# An antibody Fv against a helical surface of a core-binding domain protein

The binder covered a largely helical surface of a core-binding (CB) domain-containing protein from Gammaproteobacteria, where aromatic side chains lay among acidic and basic ones. All structures and binding outcomes described here came from computation, and none was measured.

Target sequence: MVESEFEYIEFLVQGGLQNNSAYSYGRYLEAVSRHLDINLNRSTVASDRQVREILARLSETNLAERYKNNCGTALRAYLRFLGQEQSEFRYPEEISNPGNFVEGAIKQITVNSYERDRKARNKAIEIHGLNCFVCTMNFEKIYGEIGIGFIHVHHLIPLHTIDNTYQVNPEKDLVPICPNCHAMLHRSNKPPTIEQLKDAMRKQKSI

Starting Fv: VH: QVQLQESGPGLVKPSETLSLTCTVSGSSLSYWMIHWVRQPPGKGLEGLGVIIGERLLFYNSALMSRVTISKDNSKSQVSLKMSSLTAADTAVYYCAREESPPSEMVWGQGTTVTVSS VL: DIQMTQSPSSLSASLGDRVTISCSASQGNDDDLNWYQQKPDGTVKLLIYYISSLASGVPSRFSGSGSGTDYTLTISSLQPEDIATYYCQQTLQLPVTFGGGTKLEIK

This is the structural model for those sequences.
């Protein structure tokens, strides 16, 4: 049994993961629970040590290596969900195994996704700043010191449409987006464009 | 225990918008995955989309420009709207509730929709 | 999208026959495979989930097997009430997708 599975899926989408990938993460947690005959909850998934022990048991199964790797990624994300601590922040663009999560994701891009996404993210922030492209909010201005450097980045070209030769251009492909606006873009696989979301906000401001 | 019942207009005209409702009864689970699935005459099953929990949505990419799924918790209902109907949209429409674990679907009885002038 | 390919598309068999239906996924699906029975009146019932687990109330003559991308539904001794169309389904990734169906008829 996987405790709070739907809340976990929502947490992943709020963190910027596409909804179809978040769905698959839930499936991988169910696989861990089923193959190891264990419940996944706050008591069994409470520390990095417990996660490593679960993954060591999973490595002893005859499951495909790609499947086991995806289970590991989902389980580490579940640890962070249950703890809801930000000690090691992970951006949605840092997903490591797209072949099992997101159709059309390029395997070459995901091999170094955490490093390249962080470098591309940092470059995009250097170019565009820290104000949300939709609502213009700035976390440092609102929250002070705790908000320094905090923003999500949004990939304007859906990753599942990019072939394996495409190089991410931080200036034109990535924009800073606050978590609220970012979540609005990921509520479905039929998201509004940035301009449509801006227009929706403008219309709500009129009486 | 858990039961699903589709309802809708039966007959609609081309170019109009289809509105279907799935009423869910039984246990009061707050977070469900509700699928819409259709079957044209003599053909197989085609998933149209899913609502996960309160408002997470995924649509079949071939139909996403025409399909909208929404949820009304006060009525225990999930709705499907499909615009720009053609005769090719004639089908039996099902809603199905996905549970976890195990991953299974509990199906409604289906409702027949005919698109004809 | 994961495509599900089902064969045969139709099948005639005699009462008491052993019947097998095949399903393959376009990419690794491992455990997230279900089988459904659709009766001629259109009602859809889950038969098997996670490749080989029988759903509640399903007769023991139904069984499932497979791994990776290749799966099989077996009816050990065909009964008159088994006249139906059978579908496999993957639930690993959205969109969830179905095989094309196998229409089973009694000779």
């Amino acid at each position: 049994m996987v405790e709070s599975e739907f809340e976990y899926i929502e947490f992943l989408v709020q963190g910027g993961l596409q909804n179809n990938s978040a769905y698959s993460y839930g499936r991988y947690l169910e696989a861990v629970s089923r193959h190891l005959d264990i419940n996944l909850n706050r008591s069994t998934v409470a520390s990095d040590r417990q996660v490593r022990e679960i993954l060591a048991r999973l490595s002893e199964t005859n499951l495909a290596e790609r499947y086991k790797n995806n289970c590991g990624t989902a389980l580490r994300a579940y640890l962070r969900f249950l703890g809801q601590e930000q000690s090691e922040f992970r951006y949605p663009e840092e997903i490591s195994n797209p072949g099992n999560f997101v159709e059309g994701a390029i395997k070459q891009i995901t091999v170094n996704s955490y490093e390249r996404d962080r470098k591309a993210r940092n470059k995009a922030i250097e170019i565009h700043g820290l104000n949300c492209f939709v609502c213009t909010m700035n976390f440092e201005k609102i929250y002070g010191e705790i908000g320094i450097g905090f923003i999500h980045v949004h990939h304007l070209i859906p990753l599942h449409t990019i072939d394996n030769t495409y190089q991410v251009n931080p200036e034109k492909d990535l924009v800073p987006i606050c978590p609220n606006c970012h979540a609005m873009l990921h509520r479905s696989n039929k998201p509004p464009t940035i301009e449509q979301l801006k227009d929706a906000m403008r219309k709500q401001k009129s009486i | 225990q858990v039961q699903l019942q589709e309802s809708g207009p039966g007959l609609v005209k081309p170019s109009e918008t289809l509105s279907l409702t799935c009423t869910v009864s039984g246990s009061s689970l707050s977070y469900w995955m509700i699928h819409w699935v259709r079957q044209p005459p003599g053909k197989g099953l085609e998933g149209l989309g899913v609502i996960i929990g309160e408002r997470l949505l995924f649509y079949n990419s071939a139909l996403m420009s025409r399909v909208t799924i929404s949820k009304d918790n006060s009525k225990s209902q999930v709705s499907l709207k499909m615009s720009s109907l053609t005769a090719a949209d004639t089908a039996v429409y099902y809603c199905a509730r996905e549970e976890s674990p195990p991953s299974e679907m509990v199906w409604g009885q289906g409702t027949t929709v005919t698109v004809s002038s | 999208d994961i495509q599900m390919t089902q064969s045969p598309s139709s099948l005639s068999a005699s009462l008491g026959d052993r019947v097998t239906i095949s399903c393959s996924a376009s990419q690794g699906n491992d455990d997230d495979l279900n089988w459904y029975q659709q009766k001629p009146d259109g009602t859809v019932k889950l038969l098997i989930y996670y490749i080989s687990s029988l759903a509640s109330g399903v007769p023991s003559r139904f069984s499932g097997s497979g791994s990776g991308t290749d799966y099989t539904l077996t009816i050990s001794s065909l009964q008159p009430e088994d006249i139906a169309t059978y579908y496999c389904q993957q639930t690993l990734q959205l969109p969830v997708t179905f095989g094309g169906g196998t229409k089973l008829e009694i000779k």

Residues are numbered sequentially along each chain, not by an antibody scheme. In the starting model, the heavy chain met target Phe6, Tyr23 and Arg27 and reached the stretch from Arg187 to Lys190. The light chain met target Tyr23, Ser24, Tyr28, Arg34, His35 and Tyr67. Each design was built on and compared with the best one so far, called the template.

## The charged patch under CDR-H3 and CDR-L1

Heavy-chain S100R and light-chain D31E, made together, were predicted to be advantageous. In CDR-H3, Ser100 had hydrogen-bonded to target Glu5 and Glu30. Arginine packed against these acids and formed salt bridges with them, despite lying near the like charge of target Arg27. In CDR-L1, the longer Glu31 kept the aspartate's salt bridge to target Arg34 and hydrogen bond to His35, and added packing and a hydrogen bond with Tyr67. Charge pairing and longer reach were both plausible causes, but their shares could not be separated. This design became the template.

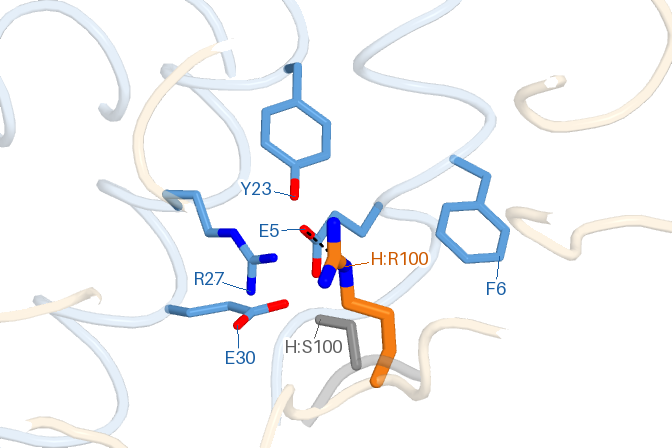
Heavy-chain S100R with target Glu5, Arg27 and Glu30; in the close-ups, the old side chain is gray, the new one orange and target residues blue. Only one of the repeated predictions is pictured each time, with dashes for its possible hydrogen bonds; only those that persist from model to model count as bonds in the text.

## The rim of the interface

Light-chain Q93N, in CDR-L3, was predicted to be harmless. Glutamine had only grazed target Asn20, Tyr23 and Ser24, whereas the shorter asparagine hydrogen-bonded to Ser24. The new bond brought no clear gain, and the template was kept.

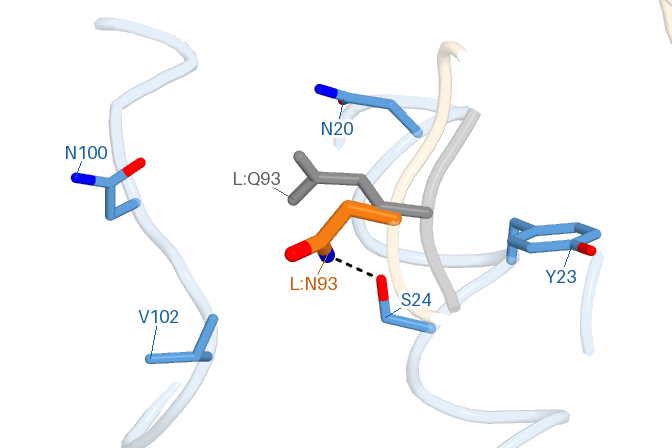
Light-chain Q93N with target Asn20, Tyr23 and Ser24.

The calculation neither favored nor disfavored heavy-chain Y59R, in CDR-H2. Tyrosine had packed against target Lys190 and made a backbone hydrogen bond to Asn189, while arginine found no stable partner. Elsewhere, light-chain Asp30 gained a salt bridge to target Arg66. The tyrosine's contacts thus appeared dispensable, or were offset by such shifts. The mutation was not retained.

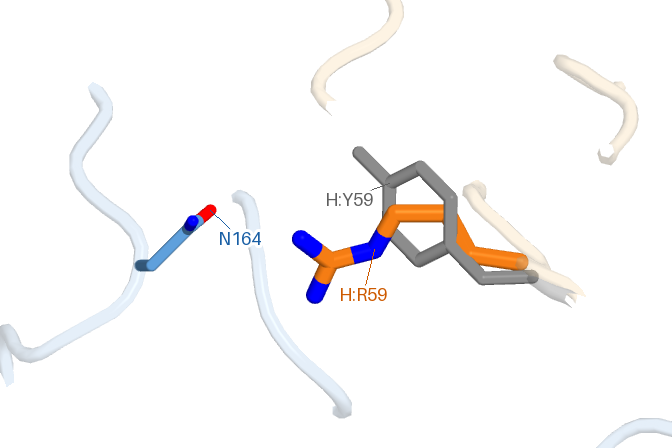
Heavy-chain Y59R near target Asn164, with the old binder superimposed on the new pose.

Heavy-chain R55D, a charge reversal in the same loop, was predicted to be tolerated. Arginine had only brushed target Arg187, and aspartate sat near the like charge of target Glu10. Any repulsion may have been softened by solvent or balanced by a new hydrogen bond from light-chain Thr91 to target Arg27. Arg55 stayed in the template.

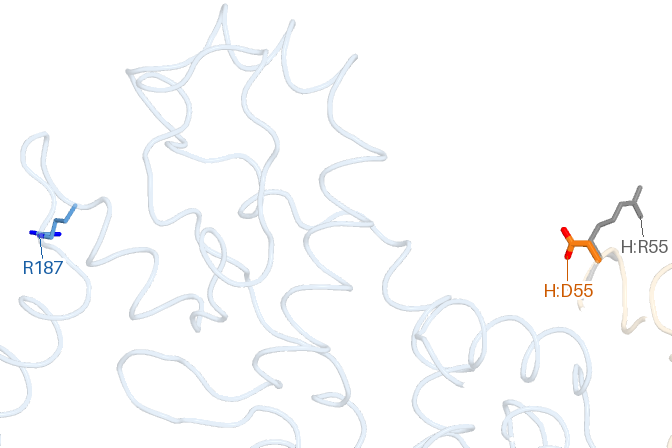
Heavy-chain R55D with target Arg187.

For heavy-chain W32D, in CDR-H1, the predicted effect was neutral. Tryptophan and aspartate alike made only glancing contact with target Phe6, which probably explains why such different side chains were interchangeable. The template was again unchanged.

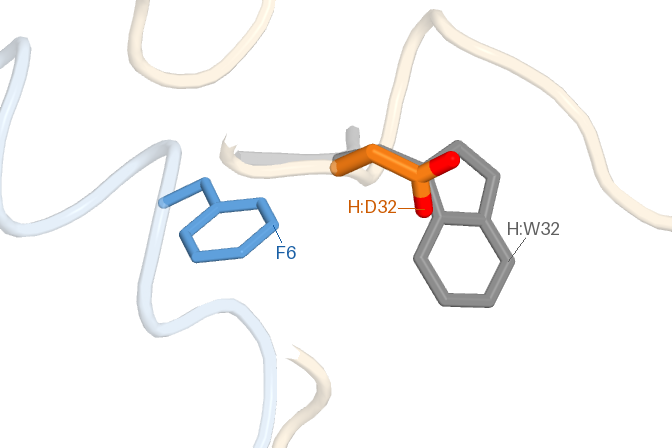
Heavy-chain W32D with target Phe6.

## Around target Phe6 and Tyr23

The combination of heavy-chain M33L, heavy-chain R100F and light-chain L92Y was predicted to be severely damaging. Leu33, in CDR-H1, packed against target Phe6 and Tyr23 as methionine had. Phe100 spread across target Glu5, Phe6, Ile9, Tyr23, Gly26 and Arg27, but gave up the salt bridges to Glu5 and Glu30. In CDR-L3, Leu92 had packed against target Tyr28 and made a backbone hydrogen bond to Ser24, and the bulkier tyrosine scarcely reached either. The lost charge pairing, the poorer fit in CDR-L3 or both could have been responsible. All three mutations were discarded.

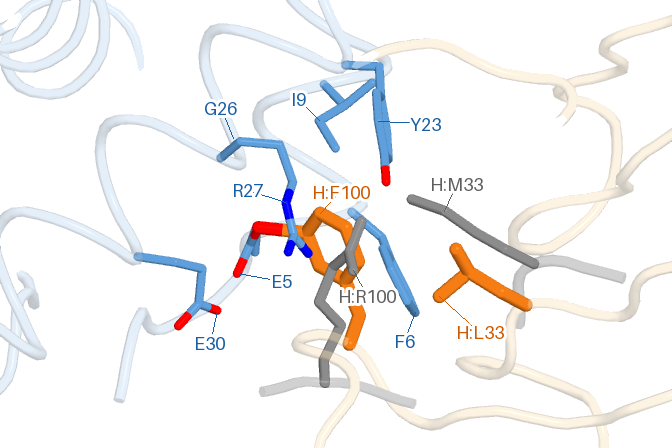
Heavy-chain R100F and M33L with target Glu5, Phe6, Tyr23, Arg27 and Glu30.

Heavy-chain M33E alone was expected to enhance affinity. Glutamate gave up methionine's packing against target Phe6, but still packed against Tyr23 and also hydrogen-bonded to it. Heavy-chain Glu98 and light-chain Thr91 lost their own hydrogen bonds to that tyrosine, and heavy-chain Ile52 came to rest against it. Glutamate may have suited the site because its methylene groups can lie along the ring while its carboxylate accepts a bond from the hydroxyl. This design became the template.

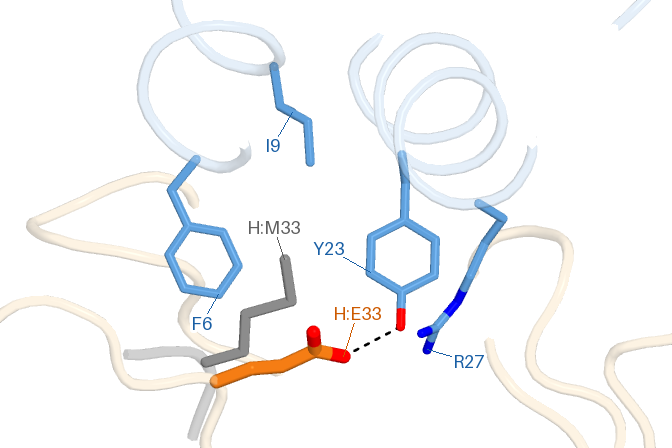
Heavy-chain M33E with target Phe6, Ile9, Tyr23 and Arg27.

## CDR-H1 and the light-chain loops

Heavy-chain Y31K with light-chain N29D and D30Y was favored by the calculation. Heavy-chain Tyr31 had packed against target Phe6 and Glu7 and hydrogen-bonded to Glu7, whereas lysine made only slight contact with Phe6. In CDR-L1, Asn29 had lacked a stable partner, but aspartate packed against target Ala64 and formed a salt bridge with Arg66. Light-chain Tyr30 only skimmed target Tyr67, against which aspartate had packed. The salt bridge was the most visible gain, but this design could not establish which mutation helped. All three entered the template.

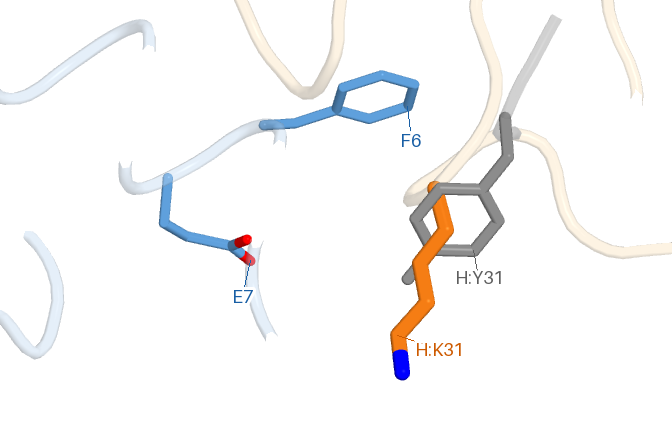
Heavy-chain Y31K with target Phe6 and Glu7.

The predicted effect of light-chain E31D with light-chain T91D was negative. Back as an aspartate, residue 31 still engaged target Arg34, His35 and Tyr67, though it no longer packed against His35. In CDR-L3, Asp91 kept threonine's backbone hydrogen bond to target Arg27, and added a salt bridge to it and a hydrogen bond to Tyr23. These contacts did not readily explain the decline. One possibility was the cost of enclosing another carboxylate at a site already served by heavy-chain Glu33 and Glu98, but the shortening of residue 31 could also have mattered. Neither mutation was kept.

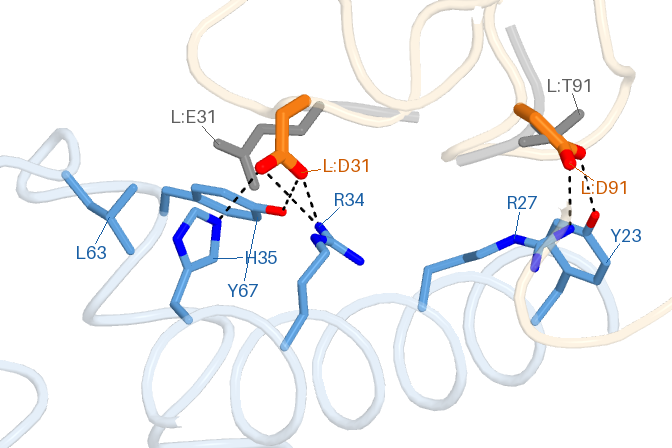
Light-chain E31D and T91D with target Tyr23, Arg27, Arg34, His35 and Tyr67.

Light-chain Y50E, in CDR-L2, was expected to reduce affinity sharply. Tyrosine had packed against target Arg34 and hydrogen-bonded to it. Glutamate still packed there and formed a salt bridge, while heavy-chain Arg55 lost a salt bridge to target Glu10 and light-chain Leu94 lost its packing against Asn20. Since Arg34 already had an acidic partner in light-chain Glu31, a broad aromatic face probably served it better than more negative charge. Tyr50 was retained.

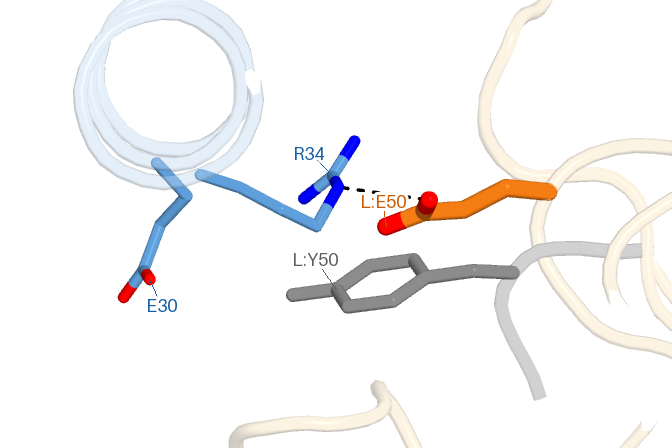
Light-chain Y50E with target Glu30 and Arg34.

Light-chain L92P was strongly disfavored by the calculation. Proline preserved the backbone hydrogen bond to target Ser24, but packed against Arg27 instead of Tyr28. Light-chain Glu31 also lost its bonds to target Arg34 and His35, which suggested that the rigid proline had disturbed the seating of the light chain. The earlier tyrosine at this position had likewise lost the packing against Tyr28, consistent with a need for leucine's shape. The template kept Leu92.

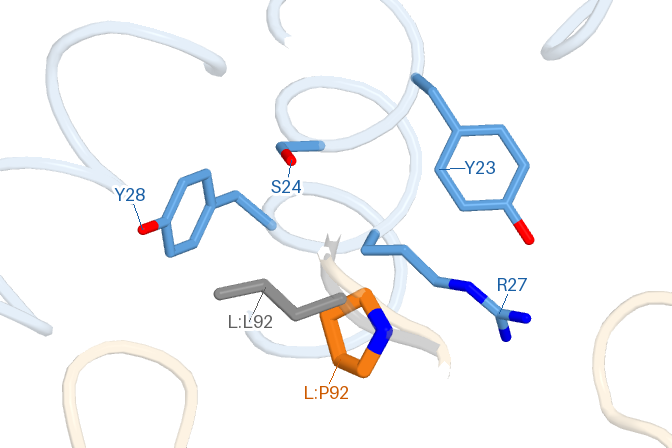
Light-chain L92P with target Tyr23, Ser24, Arg27 and Tyr28.

Together, heavy-chain G53S, light-chain D32Y and light-chain L94P were predicted to be harmful. In CDR-H2, serine lost glycine's faint contact with target Phe6. In CDR-L1, Tyr32 kept the packing against target Arg27, removed an acid from beside Glu30, and hydrogen-bonded to the backbone of Arg27 and Ala31. In CDR-L3, Pro94 packed against target Asn20 and Tyr23 as leucine had. The contacts offered no clear reason for the loss, although replacing a glycine or introducing a proline can strain a loop. The design was set aside.

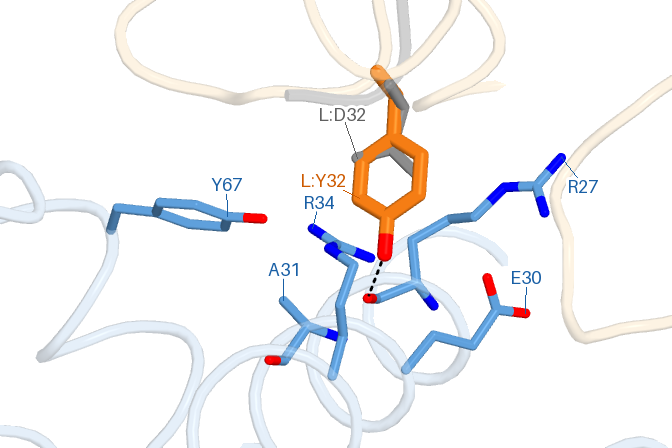
Light-chain D32Y with target Arg27, Glu30, Ala31 and Arg34.

## The edges near target Phe6 and Arg66

Heavy-chain K31Q was predicted to be tolerated, with no clear benefit. Glutamine packed against target Phe6, which lysine had hardly reached. Neither that packing nor the positive charge seemed decisive, and Lys31 remained.

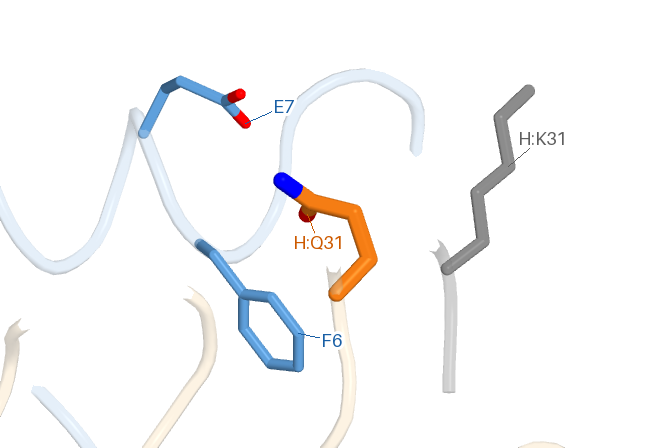
Heavy-chain K31Q with target Phe6 and Glu7.

Light-chain D29T was expected to leave affinity about the same. Threonine lost the packing against target Ala64 and the salt bridge to Arg66. Neighboring light-chain Tyr30 gained packing against target Tyr28 and a hydrogen bond to Asn70, perhaps in compensation. The salt bridge therefore appeared unnecessary for the earlier gain. The template was not changed.

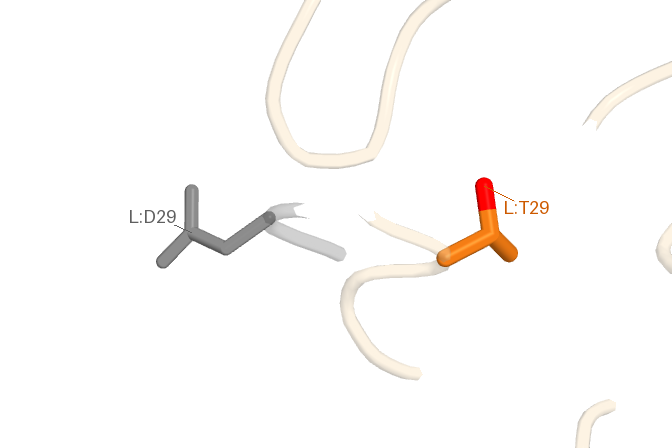
Light-chain D29T, with the old binder superimposed on the new pose and no target residue close enough to be drawn.

## The resulting interface

The best design carried heavy-chain Y31K, M33E and S100R and light-chain N29D, D30Y and D31E. It was predicted to be a large improvement on the starting Fv, and its interface was modelled with confidence.

Final Fv: VH: QVQLQESGPGLVKPSETLSLTCTVSGSSLSKWEIHWVRQPPGKGLEGLGVIIGERLLFYNSALMSRVTISKDNSKSQVSLKMSSLTAADTAVYYCAREERPPSEMVWGQGTTVTVSS VL: DIQMTQSPSSLSASLGDRVTISCSASQGDYEDLNWYQQKPDGTVKLLIYYISSLASGVPSRFSGSGSGTDYTLTISSLQPEDIATYYCQQTLQLPVTFGGGTKLEIK

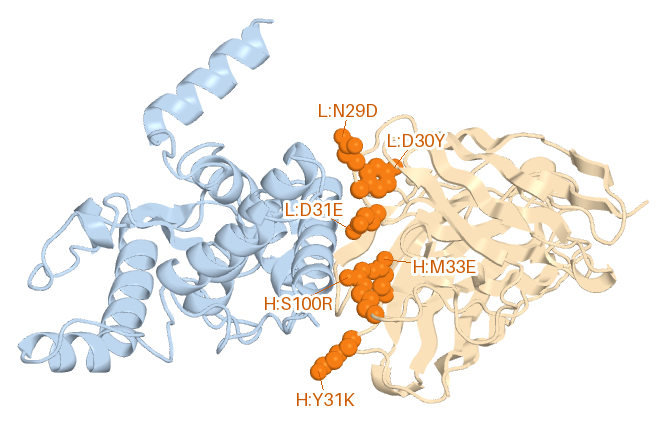
The final complex, with the target pale blue, the binder pale orange and side chains that differ from the start shown as orange spheres.

The predictions favored a binder centered on target Tyr23, Arg27, Tyr28 and Arg34. The clearest preferences, each tested by a single mutation, were for glutamate at heavy-chain 33 to hydrogen-bond to Tyr23, tyrosine at light-chain 50 to lie against Arg34, and leucine at light-chain 92 to fit against Tyr28. Arginine at heavy-chain 100, paired with target Glu5 and Glu30, and glutamate at light-chain 31, reaching target Arg34, His35 and Tyr67, were supported only in combinations. Heavy-chain Glu98 supplied the acidic partner for target Arg27, although it was never varied. Heavy-chain 31, 32, 55 and 59 and light-chain 29 and 93 accepted substitutions with little predicted effect.

The predictions argued against replacing light-chain Tyr50 with an acid or light-chain Leu92 with proline. Less certainly, they disfavored phenylalanine at heavy-chain 100, aspartate at light-chain 91, and further ring-shaped side chains at light-chain 32, 92 and 94, all tested only alongside other mutations. On this surface, an added salt bridge or hydrogen bond was not by itself a reliable sign of higher predicted affinity.